Researcher: The target is an ArnR1-like winged helix-turn-helix domain-containing protein from a Candidatus Bathyarchaeota archaeon.

Target sequence: MNSLRRQVRSRLSIIRDVLKCVKDEGKAPITRIMYGSRIPYDRLEPLLNELISKNILKRIENNGRKYYIITEKGNKLLNEIERFKNVLEKLGLEI

Starting minibinder: EEEEEDEEELEEEVFREIKEAGIDDVIELFYEFRDSSDEMDKFSILINLVEAIIAARQQAQAASSSSSSSSSISSLIQLAIQALFAFIERFFDQ

A model of the two together, with the target as the first chain:
């Protein structure tokens, strides 16, 4: 146990993982996001609500199920986070 | 000696250290960051600023071929990035 640092993730890293999961799925149920972000439901749902309140994600309902999609603002944010991650990697740092 | 505004004094100190390190090209980006009111623009300008500082370090290393002056610039860059990273944490979830 030595090469992966998953014990403590910054909030920005968590947001990146959530947004990337939602973008890659196109529309994603919360269970898919839980798997992709490695955040349990009790902590993920408040984060998703916060991202919706900031117009970064949007919730839709289809046949009684809730799905999340990324907005244009969310896409822009994800792109900027990816740029920042690349910059930090050039310095030997992680997000 | 007067200590007034810690926040504004820190920003002026970062500006002064950037100028003393000879990274004049990034000073305009720092002012754009300070003057922007849109948080998505601030985030983009901040990333542009960090990228410009890294590029300036690489140019200084190639031009001088001196490891002692490049290590001084690298230490300044790390401090500036830490201060800017703290700003990002405050804006997004801290």
């Amino acid at each position: 146990m030595n090469s992966l640092r998953r014990q403590v993730r910054s909030r920005l890293s968590i947001i990146r993982d959530v947004l990337k999961c939602v973008k890659d799925e196109g529309k994603a149920p919360i269970t898919r996001i839980m798997y992709g972000s490695r955040i349990p439901y009790d902590r993920l749902e408040p984060l998703l609500n916060e991202l919706i309140s900031k117009n970064i994600l949007k919730r839709i309902e289809n046949n009684g199920r809730k799905y999340y999609i990324i907005t244009e603002k969310g896409n822009k944010l994800l792109n900027e986070i990816e740029r920042f991650k690349n910059v930090l990697e050039k310095l030997g740092l992680e997000i | 000696e007067e200590e007034e505004e810690d926040e504004e004094e820190l920003e002026e100190e970062v500006f002064r250290e950037i100028k003393e390190a000879g990274i004049d090209d990034v000073i305009e980006l720092f002012y754009e960051f300070r003057d922007s009111s849109d948080e998505m623009d601030k985030f983009s300008i901040l990333i542009n600023l960090v990228e410009a500082i890294i590029a300036a370090r690489q140019q200084a290393q190639a031009a001088s071929s001196s490891s002692s002056s490049s290590s001084s610039i690298s230490s300044l860059i790390q401090l500036a990035i830490q201060a800017l990273f703290a700003f990002i944490e405050r804006f997004f979830d801290q």

Modeller: All structures and binding effects here are model predictions, not measurements.

Researcher: What do p.Ile47Tyr and p.Glu51Asp do to the starting binder?

Modeller: Together they are predicted to weaken binding greatly. In binder helix 3, Ile47 lies against target Glu80, Arg83 and Phe84, while Glu51 forms a salt bridge with target Arg83 and touches Val87. The variant has no reliable placement, so I cannot apportion the loss.

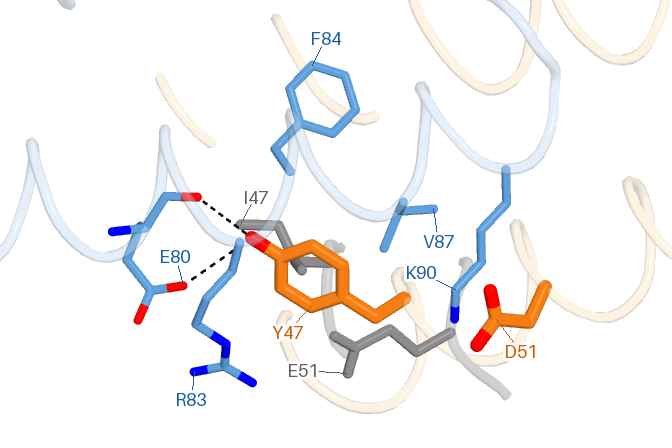
Mutations p.Ile47Tyr and p.Glu51Asp near target Arg83, Phe84 and Val87, with old side chains gray, new ones orange and target residues blue. The close-ups each come from a single predicted structure, whose polar contacts are dashed; only those that persist from model to model count as bonds in the text.

Researcher: What about p.Glu51Gln with p.Arg57Ile?

Modeller: This pair is predicted to weaken binding. Glutamine lacks the charge for the bridge to target Arg83, which may matter more than changing binder Arg57, a helix 3 residue that only grazes target Leu91. The new contacts are uncertain.

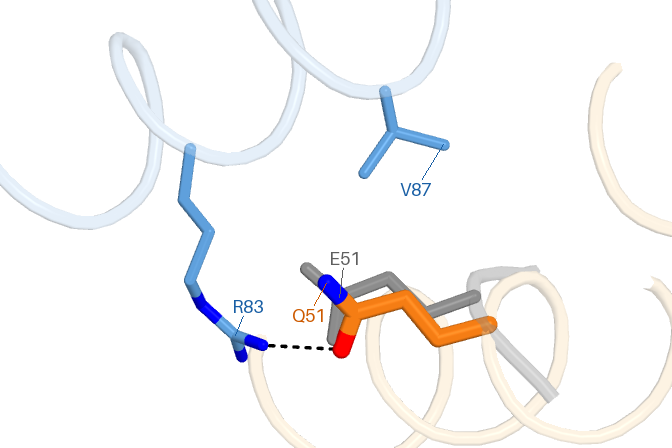
Mutation p.Glu51Gln beside target Arg83 and Val87.

Researcher: And p.Ile47Tyr with p.Glu89Gln?

Modeller: Weaker binding is predicted, again without a dependable pose. Glu89, in binder helix 4, has no lasting target contact to lose. That casts suspicion on the tyrosine, whose ring may be too bulky for the space beside target Phe84.

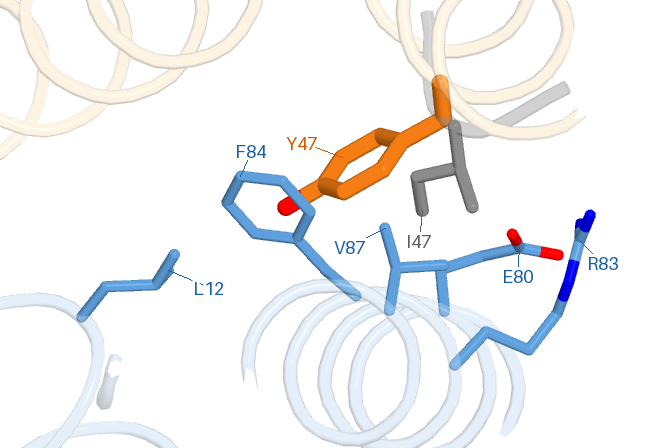
Mutation p.Ile47Tyr overlaid on the earlier design's pose, near target Glu80, Arg83 and Phe84.

Researcher: How do p.Phe43Leu and p.Ile47Thr fare?

Modeller: They are predicted to weaken binding, so the starting design remains the running best. Phe43, in binder helix 3, touches target Leu77, Glu80 and Ile81, but leucine reaches only Glu80. Binder Thr47 keeps only target Arg83, giving up Glu80 and Phe84. Both smaller side chains probably leave hydrophobic surface uncovered.

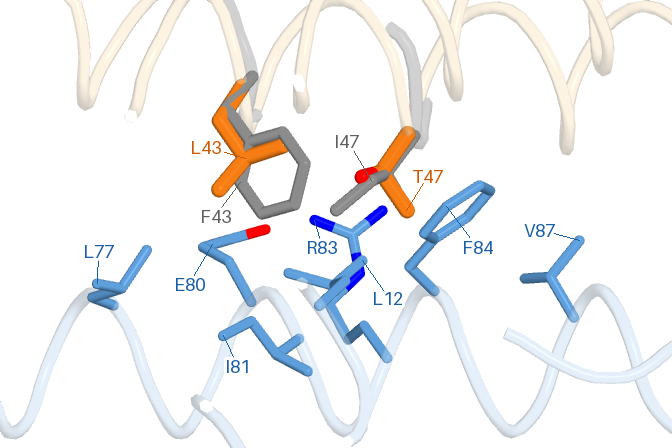
Mutations p.Phe43Leu and p.Ile47Thr among target Leu77, Glu80, Ile81, Arg83 and Phe84.

Researcher: What happens with p.Phe43Trp and p.Glu51Asp?

Modeller: This variant is predicted to strengthen binding and becomes the running best, with both mutations carried forward. The larger ring of binder Trp43 keeps target Leu77 and Ile81 and reaches Leu12. Binder Asp51 still touches target Val87, but its salt bridge goes to Lys90 instead of Arg83. Binder Ser44 also gains a hydrogen bond to target Arg83. Fuller hydrophobic coverage and the rearranged polar contacts could both contribute.

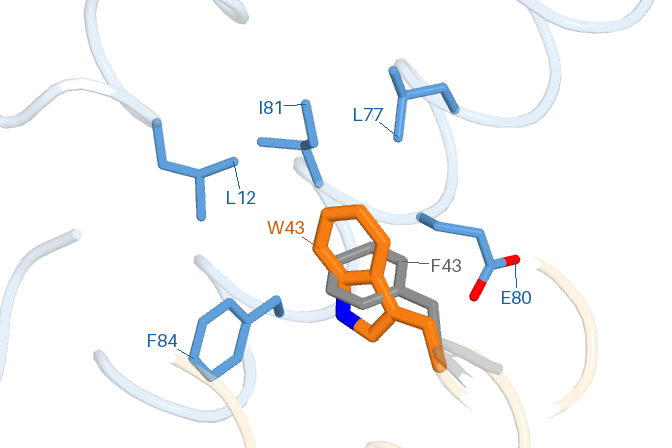
Mutation p.Phe43Trp among target Leu12, Leu77, Ile81 and Phe84.

Researcher: Building on that, what do p.Glu89Ala and p.Asp93Leu do?

Modeller: The prediction is weaker binding. Both acids, in binder helix 4, brush target Arg11, and neither replacement holds a target contact. Negative charge near that arginine may help even when contact is slight.

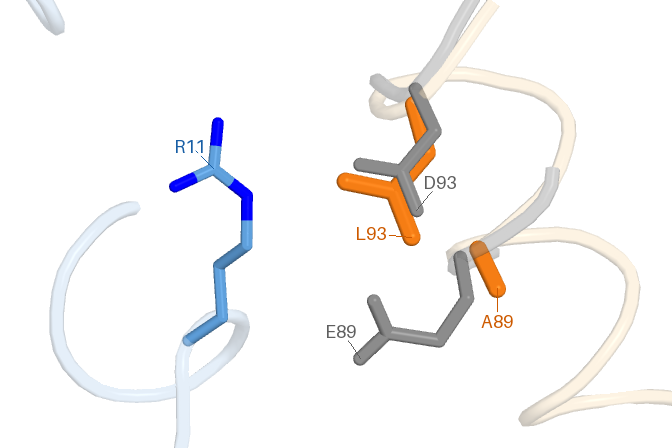
Mutations p.Glu89Ala and p.Asp93Leu near target Arg11.

Researcher: What about p.Asp51Ile with p.Arg57Leu?

Modeller: Predicted binding weakens sharply, and the binder cannot be placed with confidence. Isoleucine might suit target Val87, but it cannot replace the salt bridge from binder Asp51 to target Lys90. Losing binder Arg57, with its glancing contact to target Leu91, could also play a part.

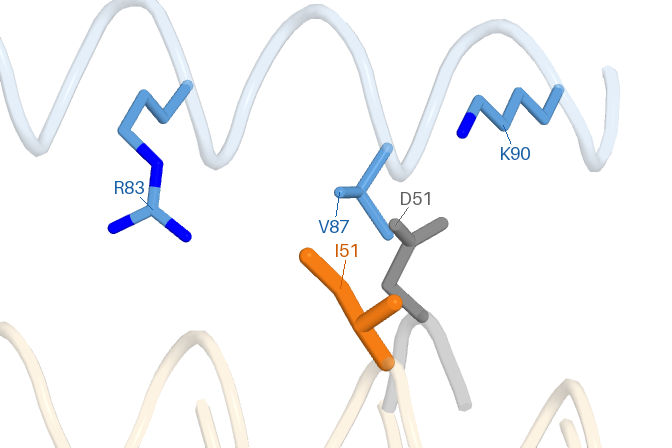
Mutation p.Asp51Ile overlaid on the earlier design's pose, near target Arg83, Val87 and Lys90.

Researcher: And p.Ser44Arg alone?

Modeller: It is predicted to weaken binding. Ser44, in binder helix 3, hydrogen-bonds to target Glu80 and Arg83, whereas arginine merely rests against Glu80. The salt bridge from binder Asp41 to target Lys76 disappears too. A small hydroxyl group seems to suit this spot, since it can both donate and accept hydrogen bonds.

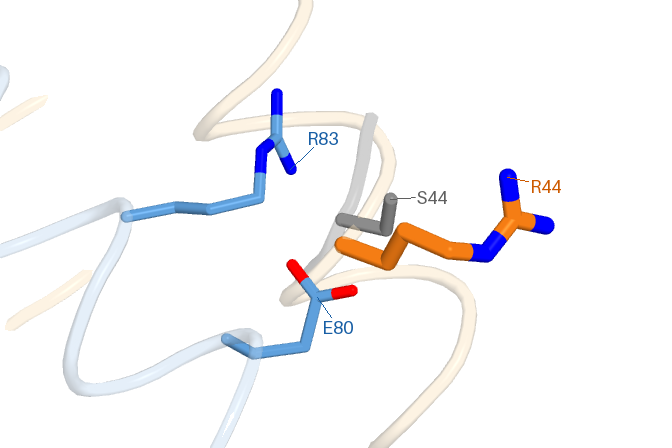
Mutation p.Ser44Arg beside target Glu80 and Arg83.

Researcher: How does p.Ser44Lys with p.Glu89Pro compare?

Modeller: That combination is predicted to weaken binding substantially, leaving no trustworthy pose. Lysine removes the hydroxyl that links target Glu80 and Arg83. Proline removes an acid near target Arg11 and may distort binder helix 4, as it lacks a backbone amide hydrogen.

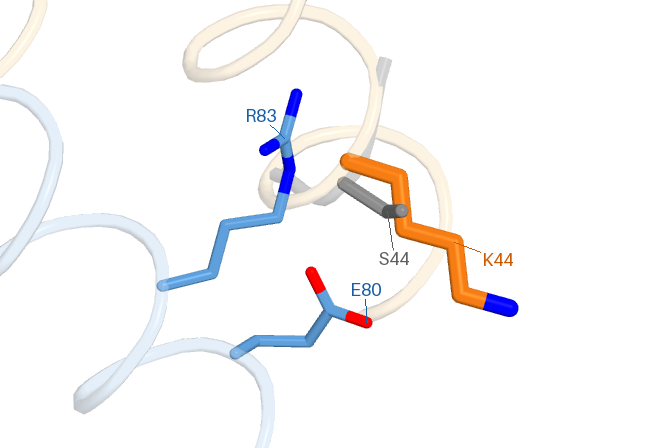
Mutation p.Ser44Lys beside target Glu80 and Arg83.

Researcher: What do p.Ile47Asp and p.Leu84Glu do?

Modeller: A large weakening of binding is predicted. Binder Ile47 and Leu84, from helices 3 and 4 respectively, both touch target Phe84. The new arrangement is unresolved, but burying acids against an aromatic ring is likely to be costly.

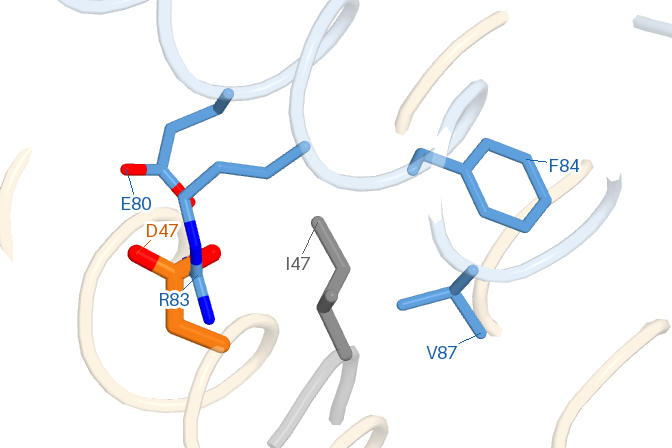
Mutation p.Ile47Asp overlaid on the earlier design's pose, near target Glu80, Arg83 and Phe84.

Researcher: What about p.Trp43Tyr with p.Ser44Ala?

Modeller: These are predicted to weaken binding markedly, with no reliable pose. Tyrosine brings a smaller ring and a polar tip to the patch formed by target Leu12, Leu77 and Ile81. Alanine has no hydroxyl for target Glu80 and Arg83. Either could account for the loss.

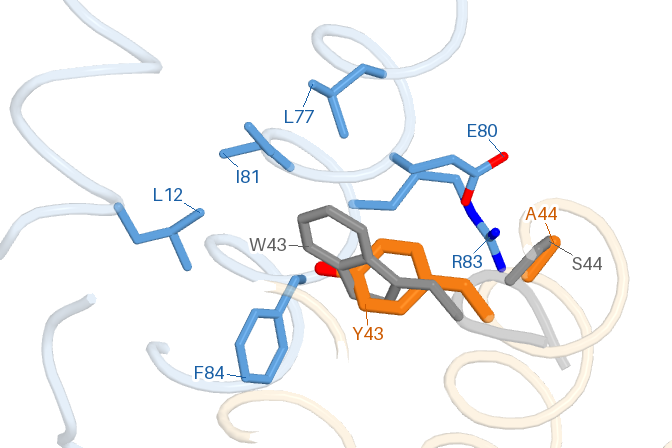
Mutations p.Trp43Tyr and p.Ser44Ala near target Leu12, Leu77, Glu80, Ile81 and Arg83.

Researcher: And p.Ile77Phe with p.Phe85Pro?

Modeller: Binding is expected to be much weaker. In binder helix 4, Ile77 meets target Leu91, and Phe85 covers target Phe84 and Leu88. Proline removes that aromatic cover and may kink the helix. With the pose uncertain, I cannot judge binder Phe77 separately.

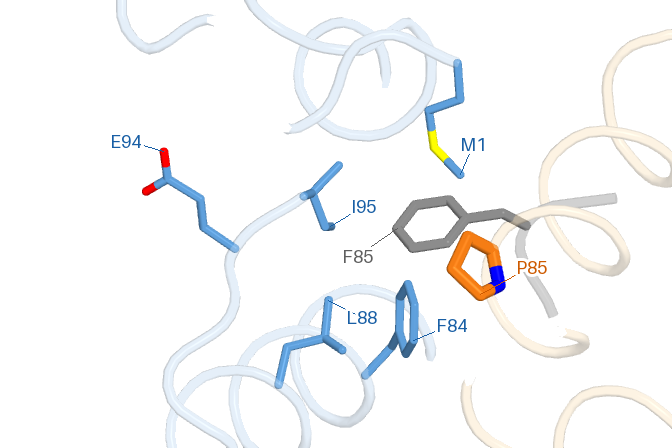
Mutation p.Phe85Pro near target Phe84, Leu88 and Ile95.

Researcher: How about p.Met40Pro and p.Asn48Arg?

Modeller: They are predicted to weaken binding severely, and no convincing complex emerges. In binder helix 3, Met40 lies along target Lys73, Lys76 and Leu77, and Asn48 hydrogen-bonds to target Arg83. Proline lacks methionine's reach, and the new arginine may repel target Arg83.

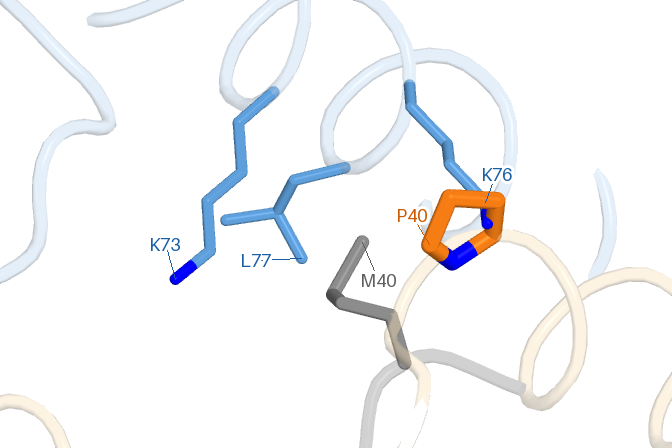
Mutation p.Met40Pro overlaid on the earlier design's pose, near target Lys73, Lys76 and Leu77.

Researcher: What happens with p.Val50Leu and p.Ser65Ala?

Modeller: The pair is predicted to strengthen binding, and both mutations join the running best. Leu50, in binder helix 3, touches target Val87 as valine does, and binder residue 65 sits in a loop with no persistent target contact either way. Binder Ile81 actually loses its contact with target Leu91, so the contacts do not explain the gain. Leucine's greater preference for helices might contribute.

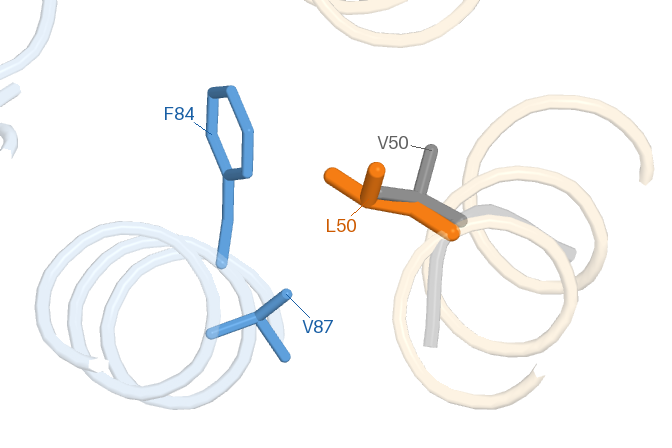
Mutation p.Val50Leu near target Phe84 and Val87.

Researcher: What does p.Glu89Trp do by itself?

Modeller: It is predicted to weaken binding greatly. Binder Glu89 only skims target Arg11, while tryptophan settles against target Leu4 and Val8. Binder Phe85 also picks up target Arg5 and Val8, and binder Ile81 regains target Leu91. These added contacts do not explain the loss, though removing the charge near target Arg11 may count against it.

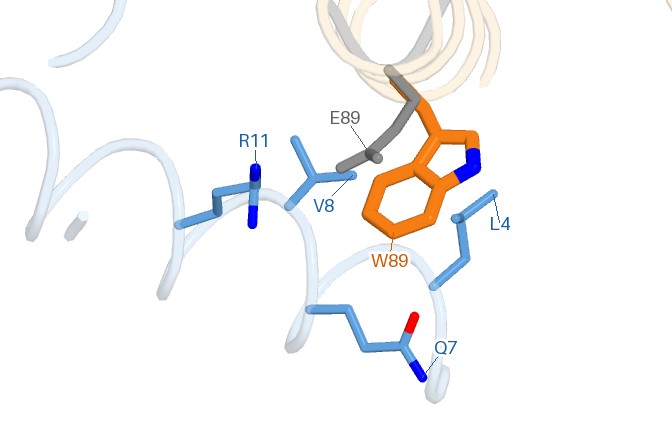
Mutation p.Glu89Trp near target Leu4, Gln7, Val8 and Arg11.

Researcher: And p.Leu84Thr?

Modeller: This mutation is predicted to strengthen binding, so the variant becomes the running best. Like leucine, binder Thr84 touches target Phe84. Elsewhere, binder Leu50 now reaches target Phe84, binder Ile81 regains target Leu91, and binder Ser44 adds a hydrogen bond with target Arg83 involving the backbone. A smaller, uncharged side chain may let the neighbouring residues settle closer.

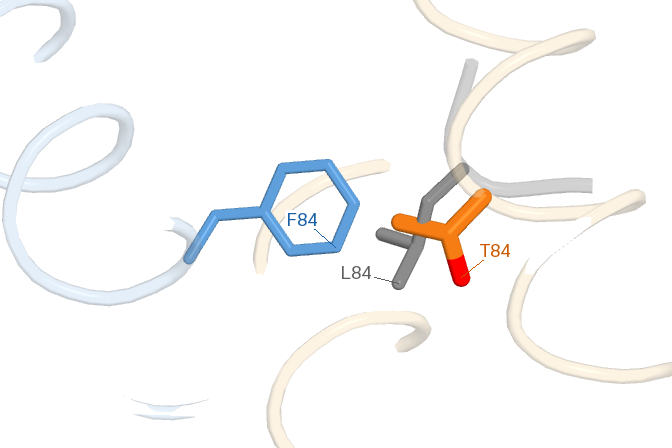
Mutation p.Leu84Thr beside target Phe84.

Researcher: What about p.Asn48Asp with p.Gln61Arg?

Modeller: Predicted binding is essentially unchanged, and neither mutation is kept. At binder position 48, the hydrogen bond to target Arg83 becomes a salt bridge, while position 61, also in helix 3, makes no stable target contact before or after. The cost of stripping water from the new charge may offset its attraction.

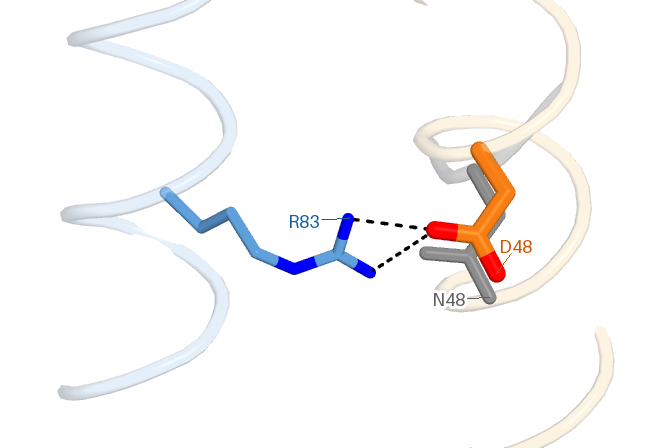
Mutation p.Asn48Asp beside target Arg83.

Researcher: How do p.Asp51Met and p.Ile88Leu fare?

Modeller: They are predicted to weaken binding considerably. Binder Met51 keeps target Val87 but loses the bridge to Lys90. In binder helix 4, Leu88 retains isoleucine's contact with target Leu12 and adds Phe84, and binder Met40 gains target Lys73. However, binder Trp43 loses target Glu80 and Phe84, and binder Ser44 loses its hydrogen bond to target Glu80. Either the missing charge or the reshaped packing could be responsible.

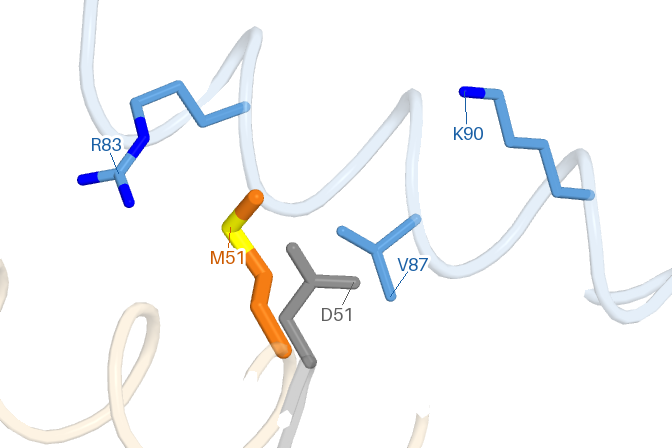
Mutation p.Asp51Met near target Arg83, Val87 and Lys90.

Researcher: Which design is best overall?

Modeller: The one carrying p.Phe43Trp, p.Val50Leu, p.Glu51Asp, p.Ser65Ala and p.Leu84Thr. It is predicted to bind far more strongly than the start, with a confidently modelled interface.

Final sequence: EEEEEDEEELEEEVFREIKEAGIDDVIELFYEFRDSSDEMDKWSILINLLDAIIAARQQAQAASASSSSSSSISSLIQLAIQATFAFIERFFDQ

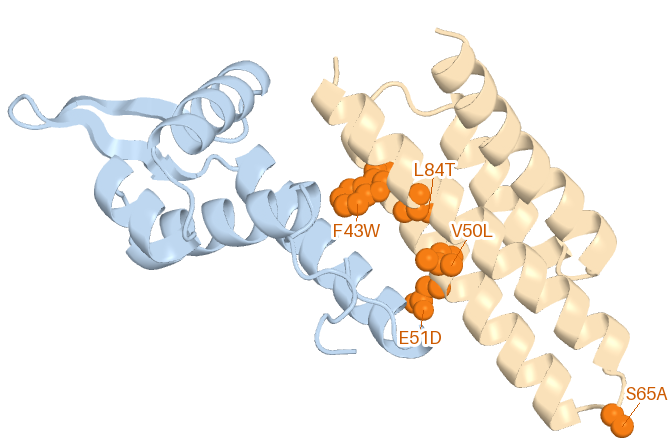
The whole final complex, with the target pale blue, the binder pale orange and side chains that differ from the start as orange spheres.

Researcher: What does this target want from a binder?

Modeller: The predictions favor hydrophobic cover for its helical surface, supplied by binder helices 3 and 4. Binder Trp43 spans target Leu12, Leu77, Ile81 and Phe84. Binder Ile47, Leu50, Phe85 and the small Thr84 gather around target Phe84, while binder Ile54, Ile77 and Ile81 cover target Leu91. Binder Ile88 meets target Leu12, and binder Phe91 and Phe92 reach target Lys54 and Ile56.

Around that core, the predictions favor short polar and acidic side chains. Binder Ser44 links target Glu80 and Arg83, and Asn or Asp at binder position 48 engages target Arg83. Binder Asp41, Asp51 and Asp93 pair with target Lys76, Lys90 and Arg11 respectively.

They disfavor rings smaller than tryptophan at binder position 43, replacing Ile47, long basic residues at 44, uncharged residues at 51 or 89, acids against target Phe84 and proline in the contacting helices. Many of these lessons come from paired mutations, so the evidence is most direct for keeping binder Ser44 and Glu89 and choosing Thr84.